Engineer: A lysine sits on a helix of our target, a bacterial AMMECR1 domain-containing protein, beside a patch of nonpolar side chains.

The target sequence is: MPSVDLDAMEHRLLFQVARRALGGAQPEDCTPRETLSERLVAPAATFVTLHHQAALRGCIGSLEAQRPLVEDVAHNAWAAAFRDPRFPPLPASQADEIHLSISILGPAELLQVEGEAELLQTLRPGVDGVILHDGPHRSTFLPAVWEQLPDPVTFMAALRQKAGLPQRHWSNSLRLWRYTVAVLEEPANA

The starting 63-residue minibinder is: DYKDEYVKKYLDEKNLKDYRKLTEDIKEIVYAVYLYAKEKGKDIEKSLQNFLDFYFEFNYHSQ

Predicted structure:
Amino acid sequence: MPSVDLDAMEHRLLFQVARRALGGAQPEDCTPRETLSERLVAPAATFVTLHHQAALRGCIGSLEAQRPLVEDVAHNAWAAAFRDPRFPPLPASQADEIHLSISILGPAELLQVEGEAELLQTLRPGVDGVILHDGPHRSTFLPAVWEQLPDPVTFMAALRQKAGLPQRHWSNSLRLWRYTVAVLEEPANA
Amino acid sequence: DYKDEYVKKYLDEKNLKDYRKLTEDIKEIVYAVYLYAKEKGKDIEKSLQNFLDFYFEFNYHSQ
């Protein structure tokens, strides 16, 4: 589980921020000006997912924790609504019909493994997001990818190919991290 | 069965704008996604699209 543990008020505020962005407010105008809790201003990486009538309508996020949580959500919600290249900008008439979810990425943990066999035993299908770095070669899969590729061998082959590496690549400079994701759901009826 | 006509047609349609960038290696992985989806009774087209979206995903920020 990610290390972020928001209370009910923080949870509601985060969704209020996302809702302001969906309404067309610029990201910098979505975050309250008053003092926010330590958790809401801590750097975080998030994805914001929009569904309309149960279909995907936008999903934009950050892989690195560089902005405060509340600001990252504001930026990603706005981008999911208006700058996801798979969809036209969200019409104002549809904003209230959107179902929101927010995914918060937990801290990345460097995997201390000596070879492929140990790596495959260490990975937790359905749980781990994985980051791969080897010089200029970089890639990541969010945990949701396991839903399509549950076998660790195939999962890692695809991750390597995404980074431009051979399917079974292994080197002394290969670095791997894992992370988890906490998914927050907006209540349908508050 | 792993060279199902549906999967071949699906991959051909996805290649309409970028065909020469899909390698034989990625086609093997796409077939694995298809076979798993079929085995579990999942929506095949949705499974393939979700995988390709993650595979070609980029980190999108207003830069």
């Amino acid at each position: 589980m990610p290390s972020v543990d928001l209370d009910a008020m923080e949870h509601r505020l985060l969704f209020q921020v996302a809702r302001r962005a969906l309404g067309g407010a610029q990201p910098e105008d979505c975050t309250p000006r008053e003092t926010l809790s330590e958790r809401l201003v801590a750097p975080a990486a998030t994805f914001v997912t929009l569904h309309h009538q149960a279909a995907l309508r936008g999903c934009i996020g950050s892989l690195e924790a560089q902005r405060p949580l509340v600001e990252d959500v504001a930026h990603n919600a706005w981008a999911a609504a208006f700058r996801d290249p798979r969809f036209p900008p969200l019409p104002a008439s549809q904003a209230d019909e959107i179902h929101l979810s927010i995914s918060i990425l937990g801290p990345a943990e460097l995997l201390q493994v000596e070879g492929e066999a140990e790596l495959l035993q260490t990975l937790r299908p359905g749980v781990d997001g994985v980051i791969l770095h080897d010089g200029p070669h970089r890639s990541t899969f969010l945990p949701a990818v396991w839903e399509q590729l549950p076998d660790p061998v195939t999962f890692m082959a695809a991750l390597r190919q995404k980074a431009g590496l051979p399917q079974r690549h292994w080197s002394n400079s290969l670095r791997l991290w894992r992370y988890t994701v906490a998914v927050l759901e907006e209540p349908a009826n508050a | 069965d792993y060279k199902d006509e549906y999967v071949k047609k699906y991959l051909d349609e996805k290649n309409l704008k970028d065909y020469r960038k899909l390698t034989e290696d990625i086609k093997e992985i796409v077939y694995a996604v298809y076979l798993y989806a079929k085995e579990k009774g999942k929506d095949i087209e949705k499974s393939l699209q979700n995988f390709l979206d993650f595979y070609f995903e980029f980190n999108y920020h207003s830069q």

Analyst: Every structure and outcome here is a computed prediction rather than a measurement. Each step mutates the template, meaning the best binder design so far.

Engineer: What do the loop mutations T23S and Y60P do?

Analyst: They rank better and enter the template. S23 gains a hydrogen bond to target Q161, where threonine had no steady partner. P60 keeps target I60 and adds G61, but loses tyrosine's bond to the R83 backbone. Binder I26 and Y55 also gain contacts. Proline may stiffen the loop, though either mutation could be responsible.

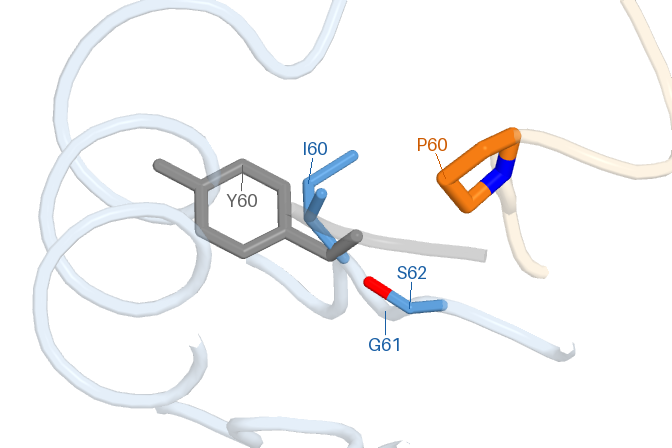
Y60P near target I60, G61 and S62, old binder overlaid on the new pose, with the old side chain gray, the new orange and target residues blue. Only one of the repeated predictions is pictured each time, with dashes for its possible hydrogen bonds; some don't hold up in repeat predictions, and the text doesn't count them.

Engineer: And D25F in helix 3, with F54M and E57I in helix 4?

Analyst: That ranks far worse. I57 leaves target R86 for nonpolar F47, C59 and L142. Binder positions 25, 54 and 55 lose hydrogen bonds to target Q167, K162 and Q161 respectively, and the new packing may not compensate.

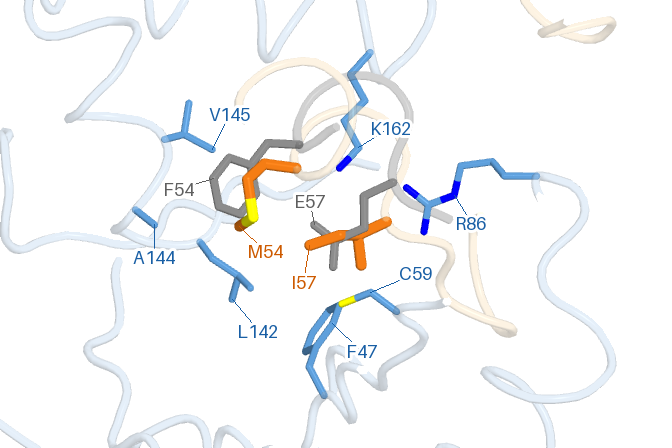
F54M and E57I among target F47, R86, L142 and K162.

Engineer: How about Y55F with N59G?

Analyst: They are predicted to impair binding. F55 still lies against target Q161 and K162, but no longer hydrogen-bonds to their backbones, while loop residue G59 loses target F47. The missing tyrosine hydroxyl is a plausible cause.

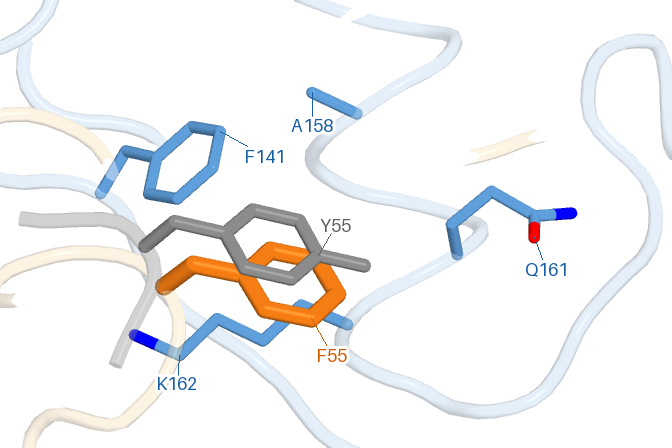
Y55F beside target F141, Q161 and K162.

Engineer: What about L16Q in helix 2 and Y36H in helix 3?

Analyst: The pair ranks worse. Position 16 stays off the interface. H36 keeps target P150, adds Q148 and bonds to the E147 backbone, but binder S23, I26 and Y55 lose contacts. Those distant losses may outweigh the local gain.

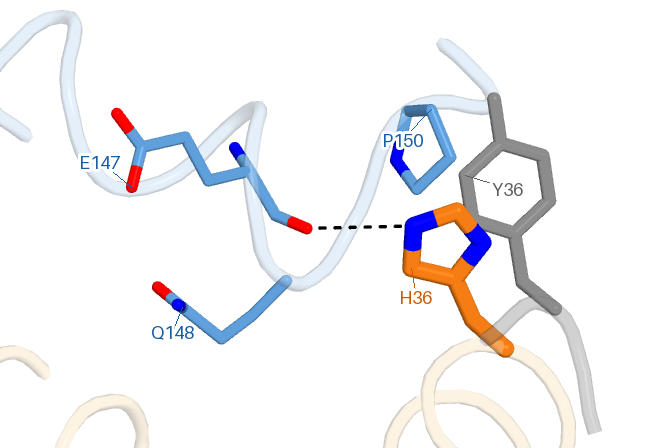
Y36H beside target E147, Q148 and P150.

Engineer: Suppose we combine F54A, E57Y and S62N.

Analyst: This is expected to be a stronger binder, and it becomes the template. A54 gives up packing against target A144 and V145 but keeps its backbone bond to K162. Y57 rests on target R86, as glutamate did, and an aromatic ring may suit arginine's flat charged group. Binder F58 shifts from target P85 to C59, while N62 in the binder's tail has no steady partner. No single mutation can take the credit.

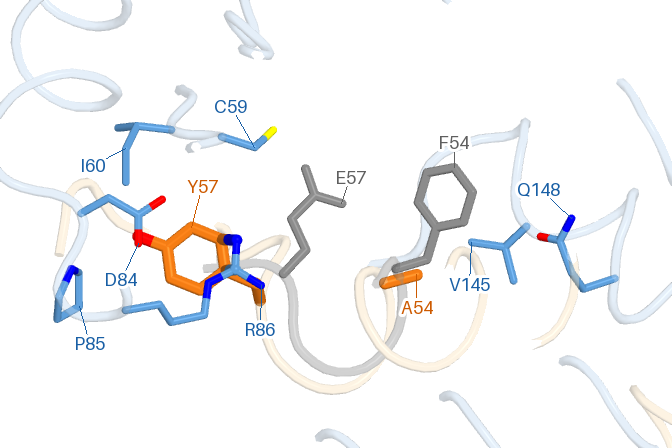
F54A and E57Y near target C59, R86 and V145.

Engineer: What follows from Y36A and P60E?

Analyst: A much weaker binder is expected. A36 still touches target P150, though with a far smaller side chain, and E60 loses proline's contact with target L63. Both plausibly reduce nonpolar packing.

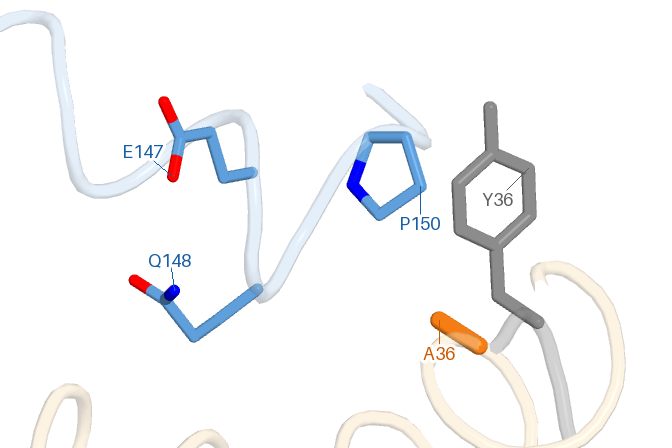
Y36A beside target E147, Q148 and P150.

Engineer: And K42R with Y57A?

Analyst: Together they are predicted to be harmless, and the template stays. A57 only grazes target R86, while loop residue R42 bonds to the target's E147 backbone. Binder D53 and N59 gain hydrogen bonds too, so the ring is either dispensable or compensated for.

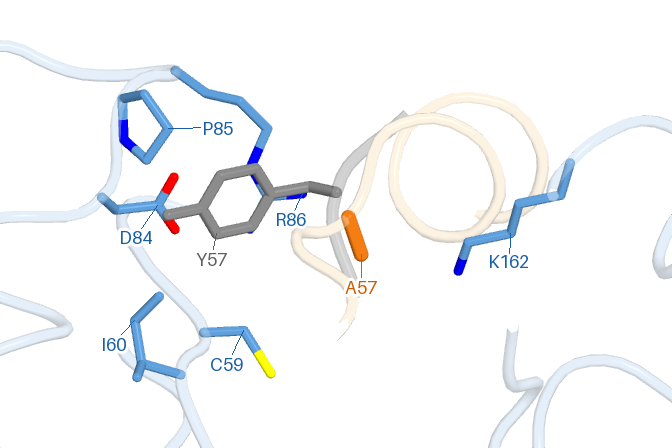
Y57A near target R86 and K162.

Engineer: How do V33L, Y36I and Q63Y fare?

Analyst: They rank far worse, and the binder cannot be placed reliably. In the template, V33 fits against target Q148 and L149, Y36 covers target P150, and Q63 is free. Reshaping both helix 3 contacts may spoil that fit.

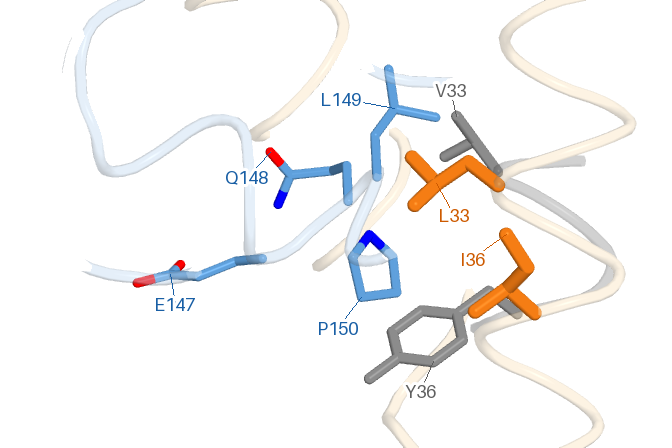
V33L and Y36I overlaid on the template's pose, near target Q148, L149 and P150.

Engineer: What of D25G, F51Y and F58L?

Analyst: They are predicted to be very harmful. G25 moves its backbone bond from target Q167 to Q161, and L58 trades target C59 for F47 and L142. Y51 keeps phenylalanine's partners but brings a hydroxyl into largely nonpolar surroundings. That, or flexible glycine in helix 3, might explain why binder S23, I26 and I29 lose contacts.

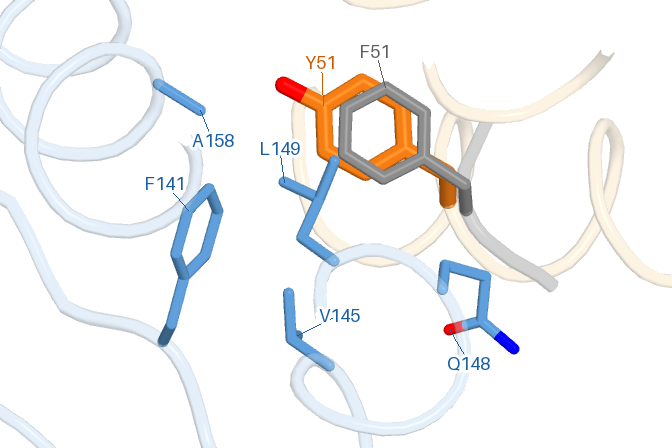
F51Y among target F141, Q148, L149 and A158.

Engineer: Does Y36H with Y57S change things?

Analyst: It ranks worse. H36 keeps target P150 and bonds to the E147 backbone, while S57 exchanges packing on target R86 for a bond to K162. The added hydrogen bonds apparently fall short of replacing the lost packing.

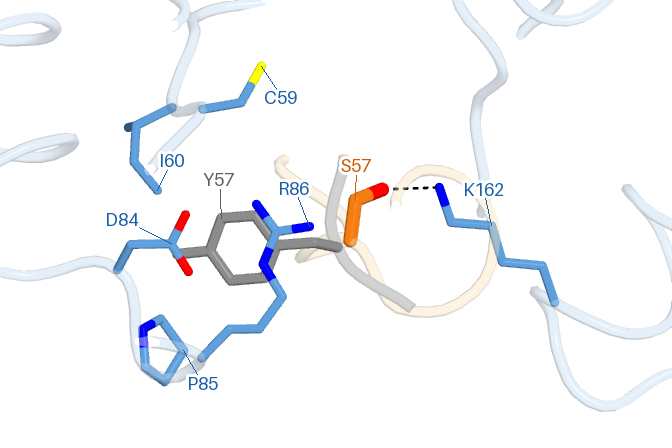
Y57S near target R86 and K162.

Engineer: What happens with I29K, Y36G and Y57R?

Analyst: Binding is predicted to suffer greatly, and no dependable pose emerges. I29 normally nestles among target L149, T154, A157 and A158, where a charge would probably be costly. G36 also removes the ring covering target P150, and R57 could repel target R86.

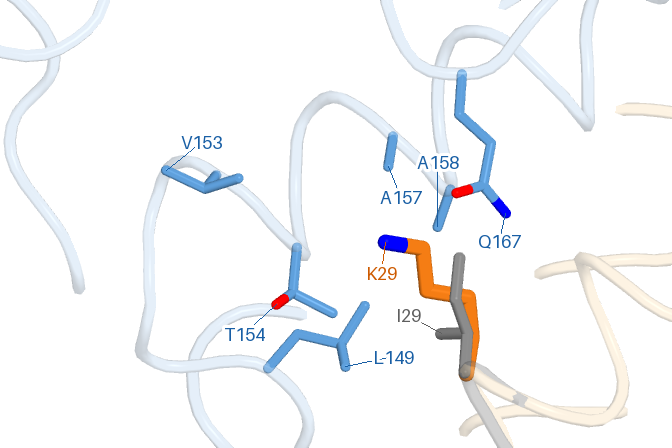
I29K overlaid on the template's pose, among target L149, T154, A157 and A158.

Engineer: And F51T with D53V, both in helix 4?

Analyst: This step ranks far worse, with the binder's placement uncertain. The template's F51 spans target Q148, L149 and A158, and its D53 touches target L56. Threonine probably cannot fill the ring's space, and both replacements are beta-branched, which helices tend to disfavor.

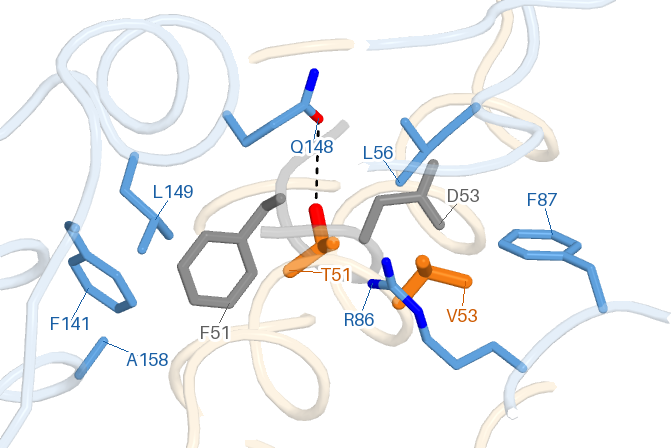
F51T and D53V with target L56, Q148, L149 and A158.

Engineer: How about V33W and Y57K?

Analyst: They are predicted to impair binding severely, leaving no trustworthy pose. Tryptophan may be too bulky for valine's place against target Q148 and L149, while lysine puts a positive charge where tyrosine meets target R86.

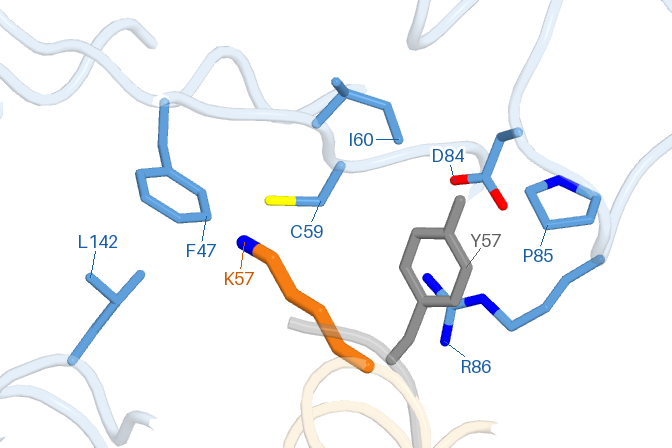
Y57K overlaid on the template's pose, near target D84, P85 and R86.

Engineer: What do K42H and Y57W give?

Analyst: The design ranks far worse. H42 brushes target E147 as lysine does, and W57 stays on target R86. Binder I26 loses target A158, but the contacts do not explain so large a drop.

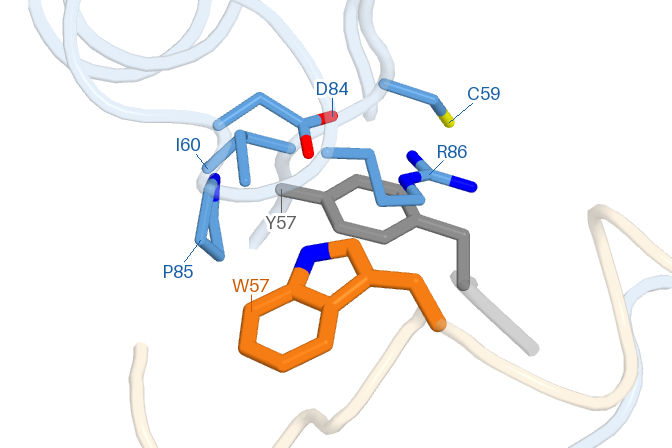
Y57W beside target C59, P85 and R86.

Engineer: And F51W with A54D?

Analyst: A far weaker binder is expected, with no reliable pose. The larger ring may crowd target L149 and A158. Aspartate adds charge where alanine's backbone bonds to target K162, close to a nonpolar surface that may not accept it.

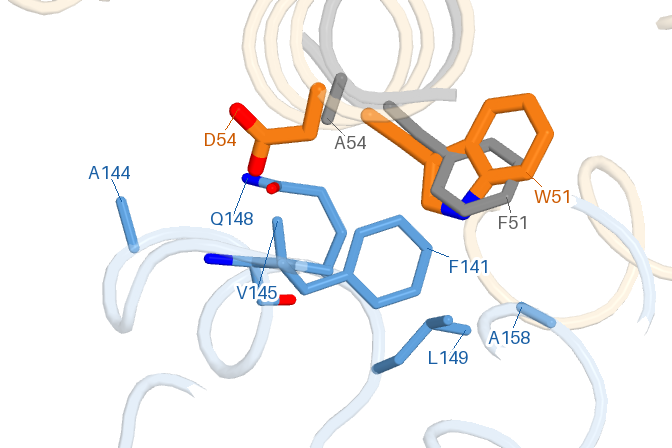
F51W and A54D overlaid on the template's pose, near target V145, L149 and A158.

Engineer: What if Y36H comes with Y57I?

Analyst: That is predicted to be strongly harmful. H36 touches target Q148 and P150, and I57 leaves target R86 for C59. Binder F58 loses that cysteine, perhaps displaced, and binder I26 loses target A158.

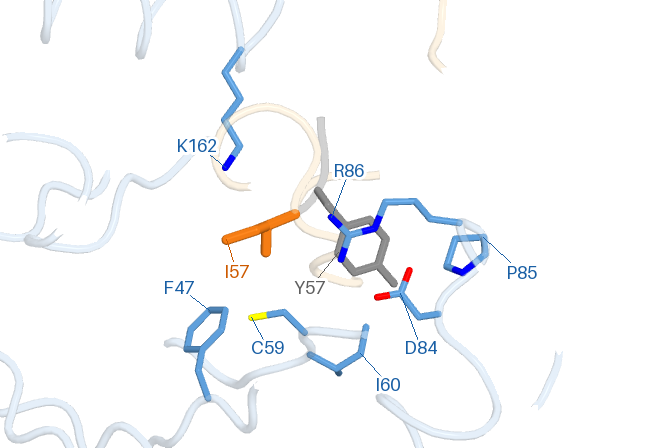
Y57I near target F47, C59 and R86.

Engineer: And Y36H with D4E and N59G?

Analyst: It ranks about the same, so the template stays. Position 4 remains off the interface, H36 holds target P150, and position 59 still only skims the target. Histidine can therefore serve at 36, suggesting its earlier results depend on context. Tolerance of N59G likewise points toward Y55F in their shared step, though the template differs.

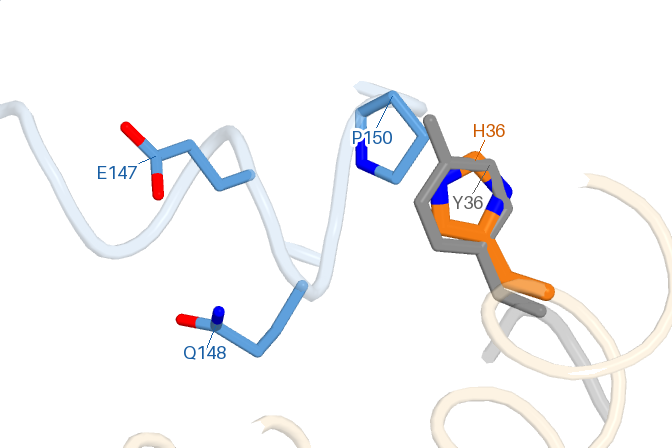
Y36H with target E147, Q148 and P150.

Engineer: What about N15K and F58G?

Analyst: They are predicted to be harmless, but are not carried forward. Position 15, in helix 2, has no steady contact either way. G58 loses the packing on target C59 and the backbone bond to K162, so these loop contacts seem to matter little.

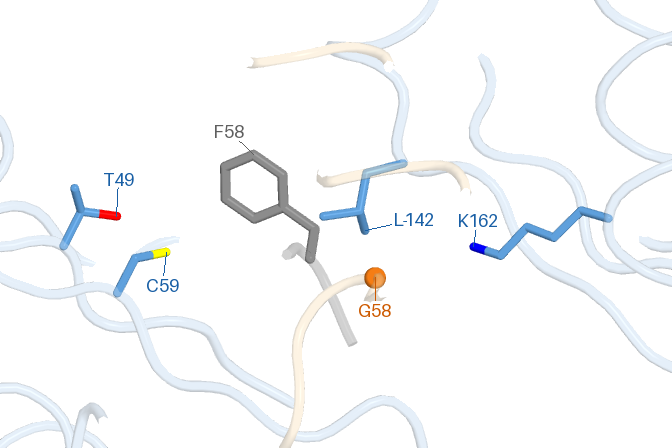
F58G near target C59, L142 and K162.

Engineer: Which design ranks best overall?

Analyst: The one carrying T23S, F54A, E57Y, Y60P and S62N, which ranks far better than the start and has a confidently predicted interface.

Its sequence is: DYKDEYVKKYLDEKNLKDYRKLSEDIKEIVYAVYLYAKEKGKDIEKSLQNFLDAYFYFNPHNQ

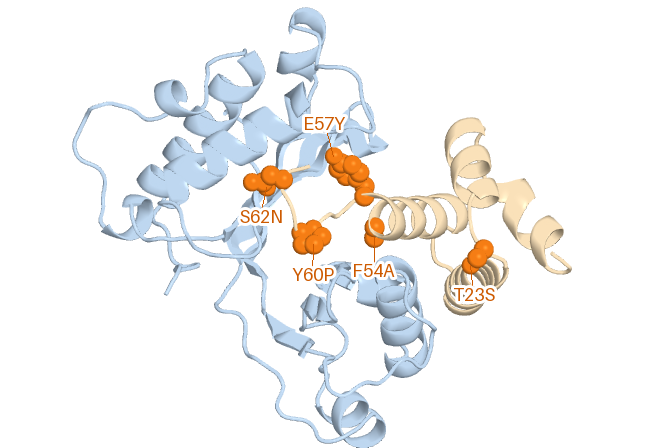
The final complex, target pale blue and binder pale orange, with side chains that differ from the start as orange spheres.

Engineer: So what does this target want from a binder?

Analyst: The predictions favor a closely fitted nonpolar core, with binder I26, I29, V33 and F51 covering the target patch around L149 and A158. Around it they favor a ring at binder position 36 against target P150, and hydrogen bonds from binder S23, Y55 and the A54 backbone to target Q161 and K162. Proline suits binder position 60. Tyrosine suits 57, against target R86, although alanine is tolerated alongside K42R. Binder positions 58 and 59 appear to need no side chain.

Because the mutations come in groups, individual blame remains an inference. Still, the predictions argue against charge at binder positions 29, 54 or 60, extra bulk at 33, losing the ring at 36 or the hydroxyl at 55, positive charge at 57, and replacing F51 even with another aromatic residue.